Q: The target is vacuolar protein-sorting-associated protein 24 from Mucoromycota, or possibly one domain of it.

Target sequence: MASTIKSSYESIQRFFGKQTPEEMVRKWRLEINSQQRALDRQKRNIETEEKKVHLSIKQIAKKGDIKTCKMLAKELVRSRRQKDRIVTSKAQLNSISMQLQHQLCMKKKKKRLWVLGAIVLFTLSHG

Starting 94-residue minibinder: SRAQVVRMANGQAGLLRNHFAAIPGVDPDEIEELARIHAAAYLLIADDDATPDEYRALMRRMRRAIRAVKDPRIRDVLQLIYLVVREQLEDLEN

Where do they meet?

A: Binder helices 1 and 2 lie against a mostly hydrophobic target stretch, from R112 to G127. Binder helix 4 reaches both that stretch and the target's I5, S8 and Y9. All structures and effects on binding described here are computed, not measured in a laboratory.

Q: Binder H38, in helix 2, rests against target L116 and V120. What does H38I do?

A: The variant ranks about level with the start, which remains the running best. Isoleucine touches the same residues, suggesting that histidine's polar ring is dispensable here.

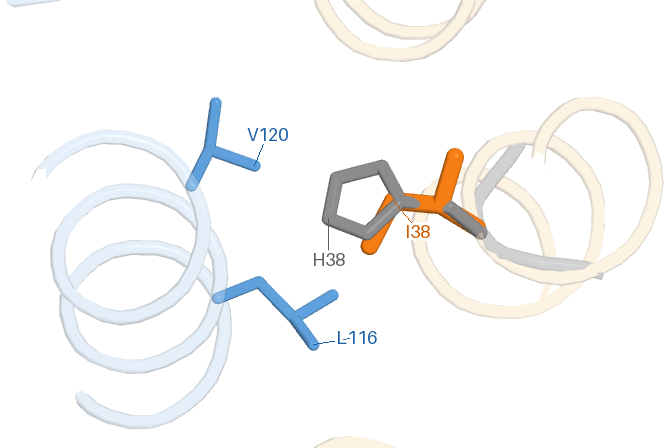
H38I beside target L116 and V120, with the old side chain gray, the new one orange and target residues blue. Each close-up shows one of several predicted models, with close polar atoms joined by dashes; the discussion ignores those that don't recur across predictions.

Q: What about H38M, against that same pair?

A: The predicted effect is neutral, and histidine stays. Flexible methionine also reaches target L116 and V120, so this spot seems to accept different shapes.

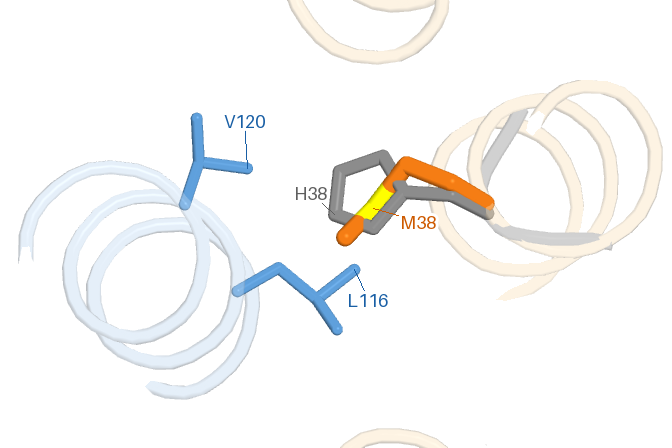
H38M with target L116 and V120.

Q: Binder H19, in helix 1, touches target L124 and G127, hydrogen-bonding to the latter's backbone. Binder L80, in helix 4, contacts target I5, S8, Y9 and I119. How do H19Q and L80Y fare together?

A: Predicted binding is weaker, so neither is kept. Glutamine touches target T123 and L124 but loses G127, while tyrosine loses target S8 and Y9. The larger ring may fit poorly between the target helices, though either substitution could be responsible.

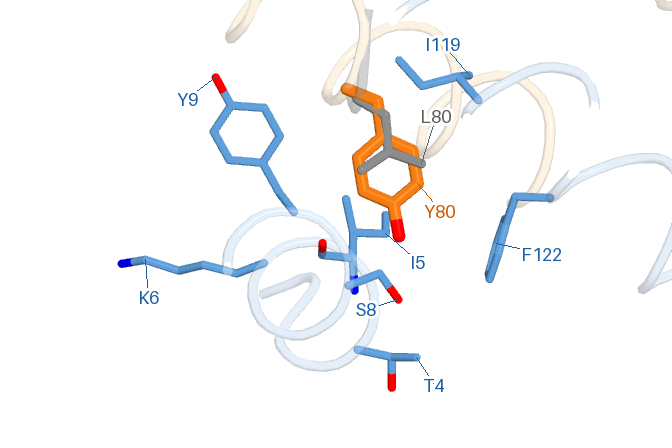
L80Y among target residues including I5, S8, Y9 and I119.

Q: In binder helix 4, D76 touches target I5, V77 meets T123 and L83 meets Y9. Binder E87 hydrogen-bonds to target Y9 and Q13 and forms a salt bridge with R112. What follows from D76T, V77I, L83S and E87R?

A: The ranking hardly moves, and the start is retained. Isoleucine keeps target T123, but threonine has no steady partner, serine only grazes target I5, and arginine brings a like charge near target R112. The contacts do not explain why this costs so little.

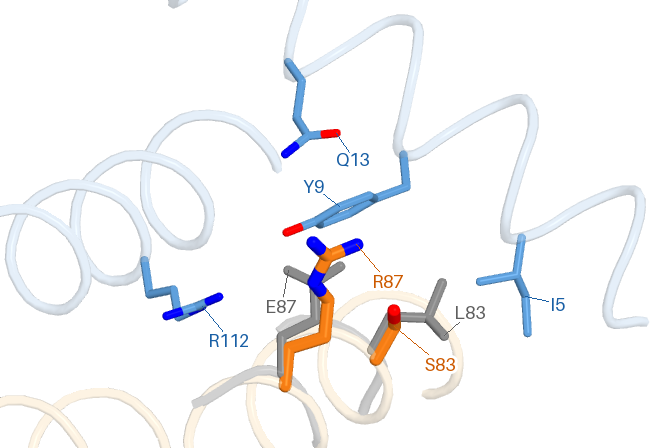
E87R and L83S with target I5, Y9, Q13 and R112.

Q: Binder Q12, in helix 1, touches only target V120. Binder V84, in helix 4, sits against target Y9, R112, V115 and L116. What happens with Q12W and V84F?

A: The modelled interface improves, making this variant the running best. Tryptophan spans target W28, I96, W114, G117, V120 and L121, while phenylalanine keeps valine's partners. Burying more hydrophobic surface plausibly outweighs the salt bridges that binder E87 and D91 lose with target R112, but neither substitution is tested alone.

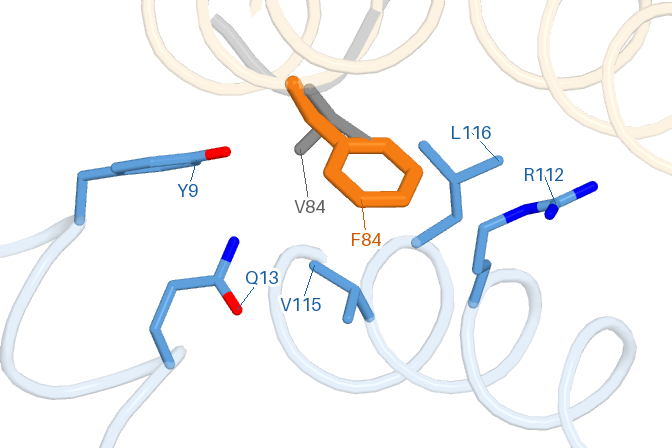
V84F with target Y9, Q13, R112, V115 and L116.

Q: Binder V77 leans on target T123. What is the effect of V77W?

A: It is predicted to be negative, so valine stays. Tryptophan meets target I119 and V120 instead, while binder M8 and W12 lose target W114 and binder H19 loses its hydrogen bond. The bulky ring may nudge helix 1 out of place.

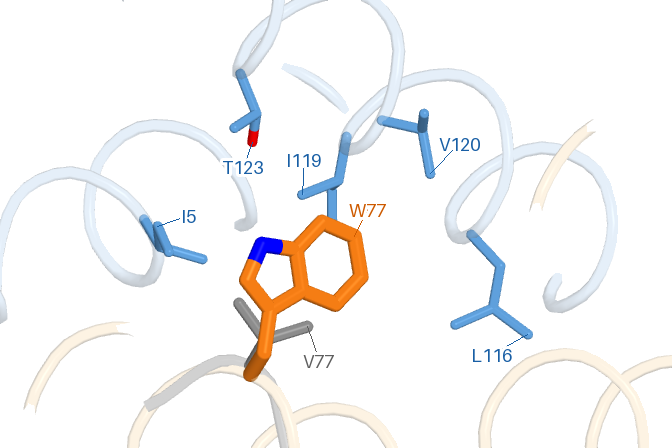
V77W near target I119, V120 and T123.

Q: Binder G11, in helix 1, only brushes target Q92 and I96. How does G11A compare?

A: It ranks higher and becomes the running best. Alanine's methyl group settles against both residues, and binder I45 gains contact with target R112. Alanine probably fills a small gap, and it also favors a helix more than glycine does.

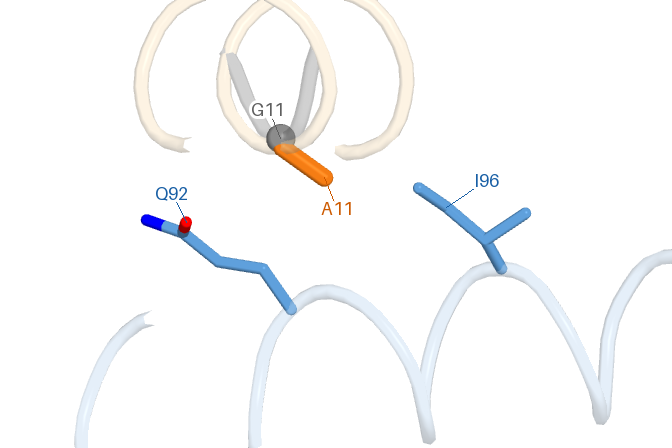
G11A with target Q92 and I96.

Q: Further along that helix, binder A21 touches target R85. What does A21N do?

A: The modelled interface deteriorates, and alanine is retained. Asparagine still touches target R85, but binder H19 loses target T123 and binder I45 loses target R112. Asparagine's poorer fit to helical geometry could be the cause.

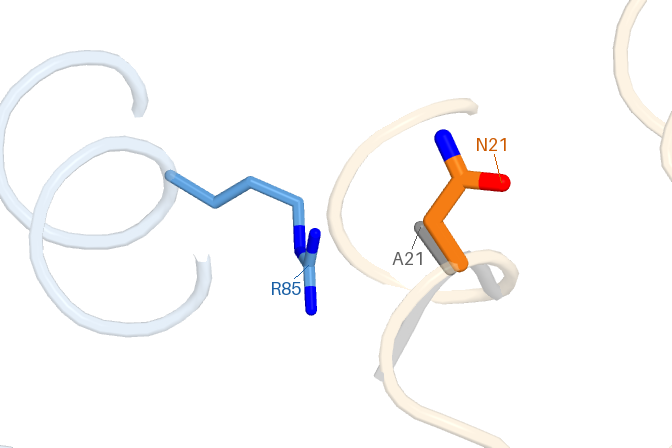
A21N beside target R85.

Q: Binder H38 now hydrogen-bonds to the backbone of target L116, besides touching L116 and V120. Binder T51, in a loop, has no steady partner. What about H38F with T51S?

A: Predicted binding is much the same, and neither is adopted. Phenylalanine keeps the packing without the hydrogen bond, and serine makes no lasting contact. That bond appears to matter little.

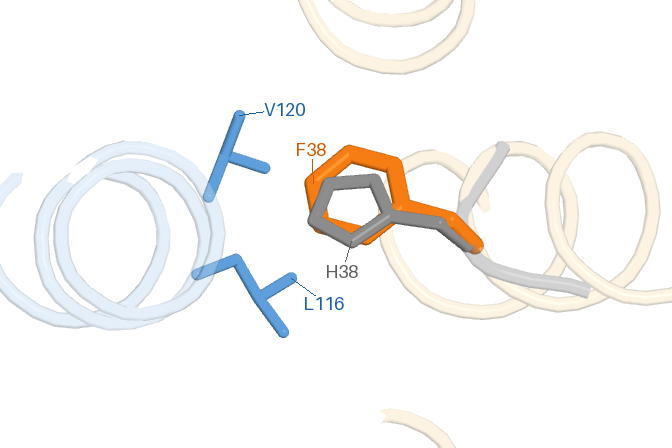
H38F with target L116 and V120.

Q: Binder M62, in helix 3, has no lasting target contact. Does M62I change anything?

A: The ranking stays about level, so the running best stands. Isoleucine also lies outside the interface, which probably explains the result.

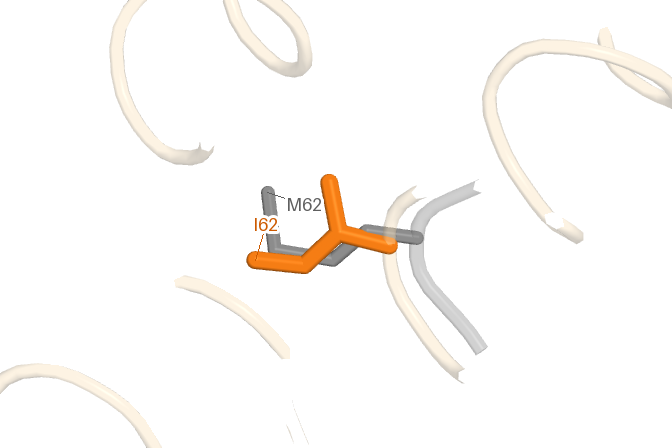
M62I, with no target residue near enough to be drawn.

Q: Binder M8, in helix 1, touches target I96, Q99 and W114, and binder I81, in helix 4, touches target I119. How do M8W and I81V fare?

A: The variant ranks lower and is set aside. Tryptophan hydrogen-bonds to target Q99 but gives up I96 and W114, while valine keeps target I119. A rigid ring may follow this surface less well than methionine, although the smaller valine could contribute too.

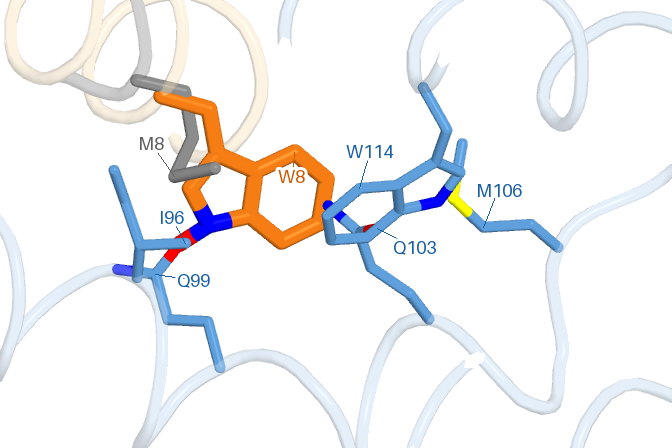
M8W near target I96, Q99, Q103, M106 and W114.

Q: Binder D48, in a loop, forms a salt bridge with target K109. What comes of D48E?

A: The modelled interface is about as good as before, and aspartate stays. The longer glutamate scarcely reaches target K109, while binder Q88 gains a hydrogen bond to target R112. Either the bridge contributes little or the changes offset each other.

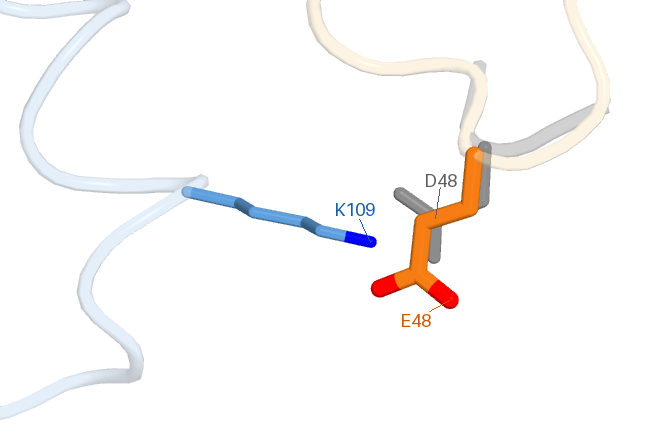
D48E beside target K109.

Q: Binder H19 touches target T123, L124 and G127, and binder H38 holds target L116 and V120. Binder Y42, in helix 2, covers target L113 and L116, and binder E87 hydrogen-bonds to target Y9. What do H19F, H38V, Y42V and E87V do together?

A: Predicted binding is far weaker, and none is carried forward. F19 loses target T123, V38 loses L116 and only skims V120, V42 loses L113, and V87 cannot hydrogen-bond to Y9. Shrinking both helix 2 side chains probably leaves the hydrophobic stretch poorly covered, though the individual effects cannot be separated.

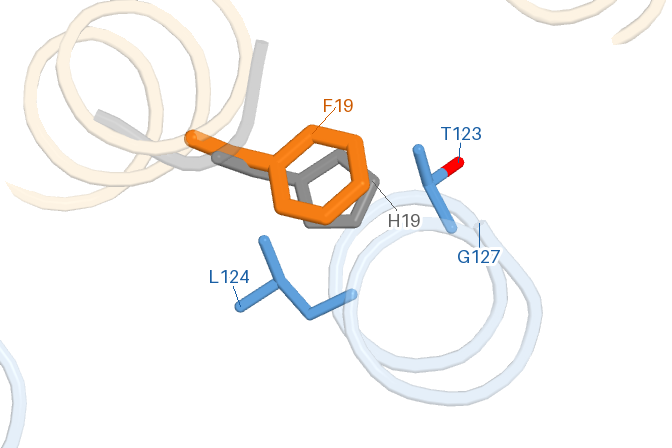
H19F with target T123, L124 and G127.

Q: Binder R7, in helix 1, has no steady partner, and binder I45, in helix 2, touches target R112 and L113. In binder helix 4, D76 touches target I5 and Q88 grazes target R112. What about R7S, I45V, D76K and Q88E?

A: The predicted effect is positive, and all four enter the running best. Glutamate forms a salt bridge with target R112, and lysine keeps target I5 while hydrogen-bonding to S8. Valine contacts target K111 and L113, and serine brushes target S95 and Q99. The new polar pairings may help, but the gain belongs to the group.

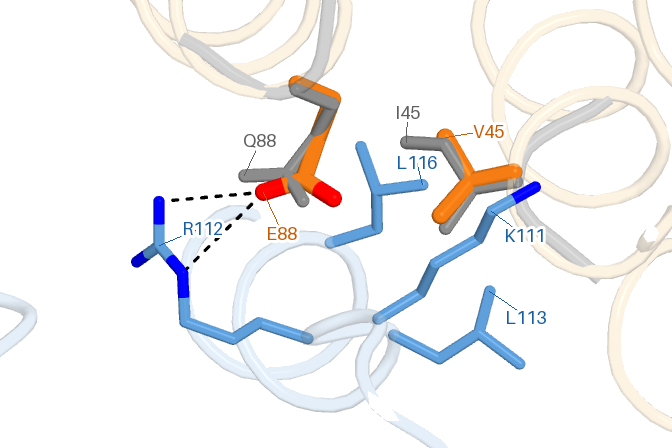
I45V and Q88E with target K111, R112, L113 and L116.

Q: Binder A11 sits against target Q92 and I96, and binder A21 against target R85. What happens with A11G and A21G?

A: The modelled interface deteriorates sharply, so both alanines stay. The glycines hardly reach those partners, and new hydrogen bonds from binder S7 and N18 do not make up for it. Lost packing and a floppier helix are likely reasons, consistent with the earlier G11A result.

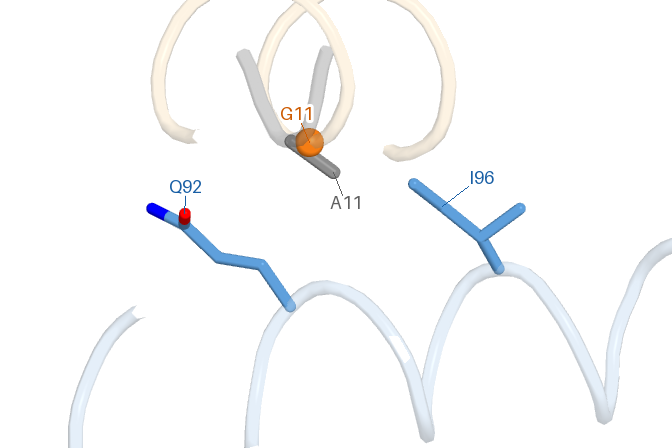
A11G with target Q92 and I96.

Q: Binder H19 touches target T123, L124 and G127, with a hydrogen bond to the G127 backbone. Binder R73, in helix 4, skims target G127. How do H19F and R73Q fare?

A: Predicted binding is stronger, and both are kept. Phenylalanine retains histidine's partners without the hydrogen bond, while glutamine lightly touches target T123 and H126. A nonpolar ring may suit the surface around target L124, though R73Q could also contribute. The earlier setback involving H19F may therefore reflect its companion substitutions or a different background.

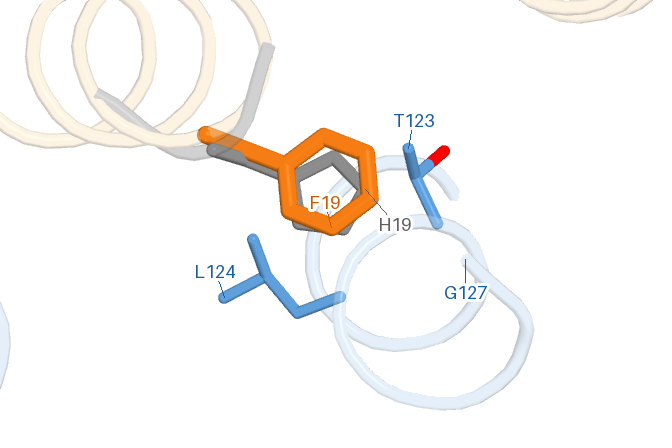
H19F against target T123, L124 and G127.

Q: Which design is best overall?

A: This last variant, which ranks far higher than the start and has a confidently predicted interface. It carries R7S, G11A, Q12W, H19F, I45V, R73Q, D76K, V84F and Q88E.

Final sequence: SRAQVVSMANAWAGLLRNFFAAIPGVDPDEIEELARIHAAAYLLVADDDATPDEYRALMRRMRRAIRAVKDPQIRKVLQLIYLFVREELEDLEN

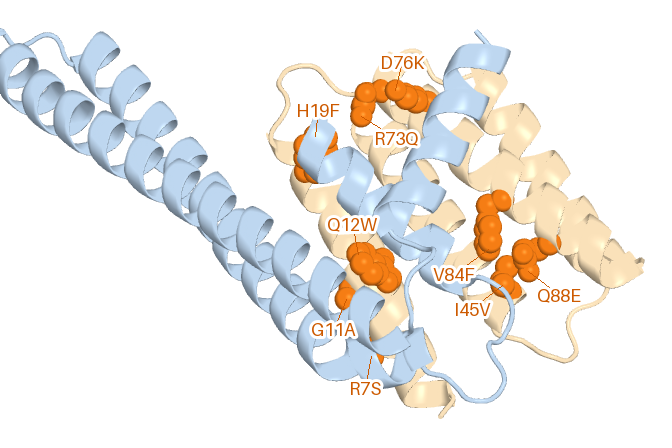
The final complex, with the target pale blue, the binder pale orange and side chains that differ from the start as orange spheres.

Q: What does this target want from a binder?

A: The predictions favor broad hydrophobic coverage of target L113 to L124 and the nearby I5, Y9 and I96. Binder W12, F19 and F84 supply aromatic rings, although each arrives alongside another substitution. Binder L80 bridges the target helices, Y42 covers target L113 and L116, and position 38 accepts histidine, isoleucine, methionine or phenylalanine.

Alanine suits binder positions 11 and 21, with the clearest gain at 11. Binder E87 and E88 complement target R112, though individual salt bridges seem less decisive than packing.

The predictions disfavor tryptophan at binder position 77, asparagine at 21, and glycines at 11 and 21 together. With less certainty, since these come from combined substitutions, they also argue against tryptophan at 8, glutamine at 19, tyrosine at 80, and valines at both 38 and 42.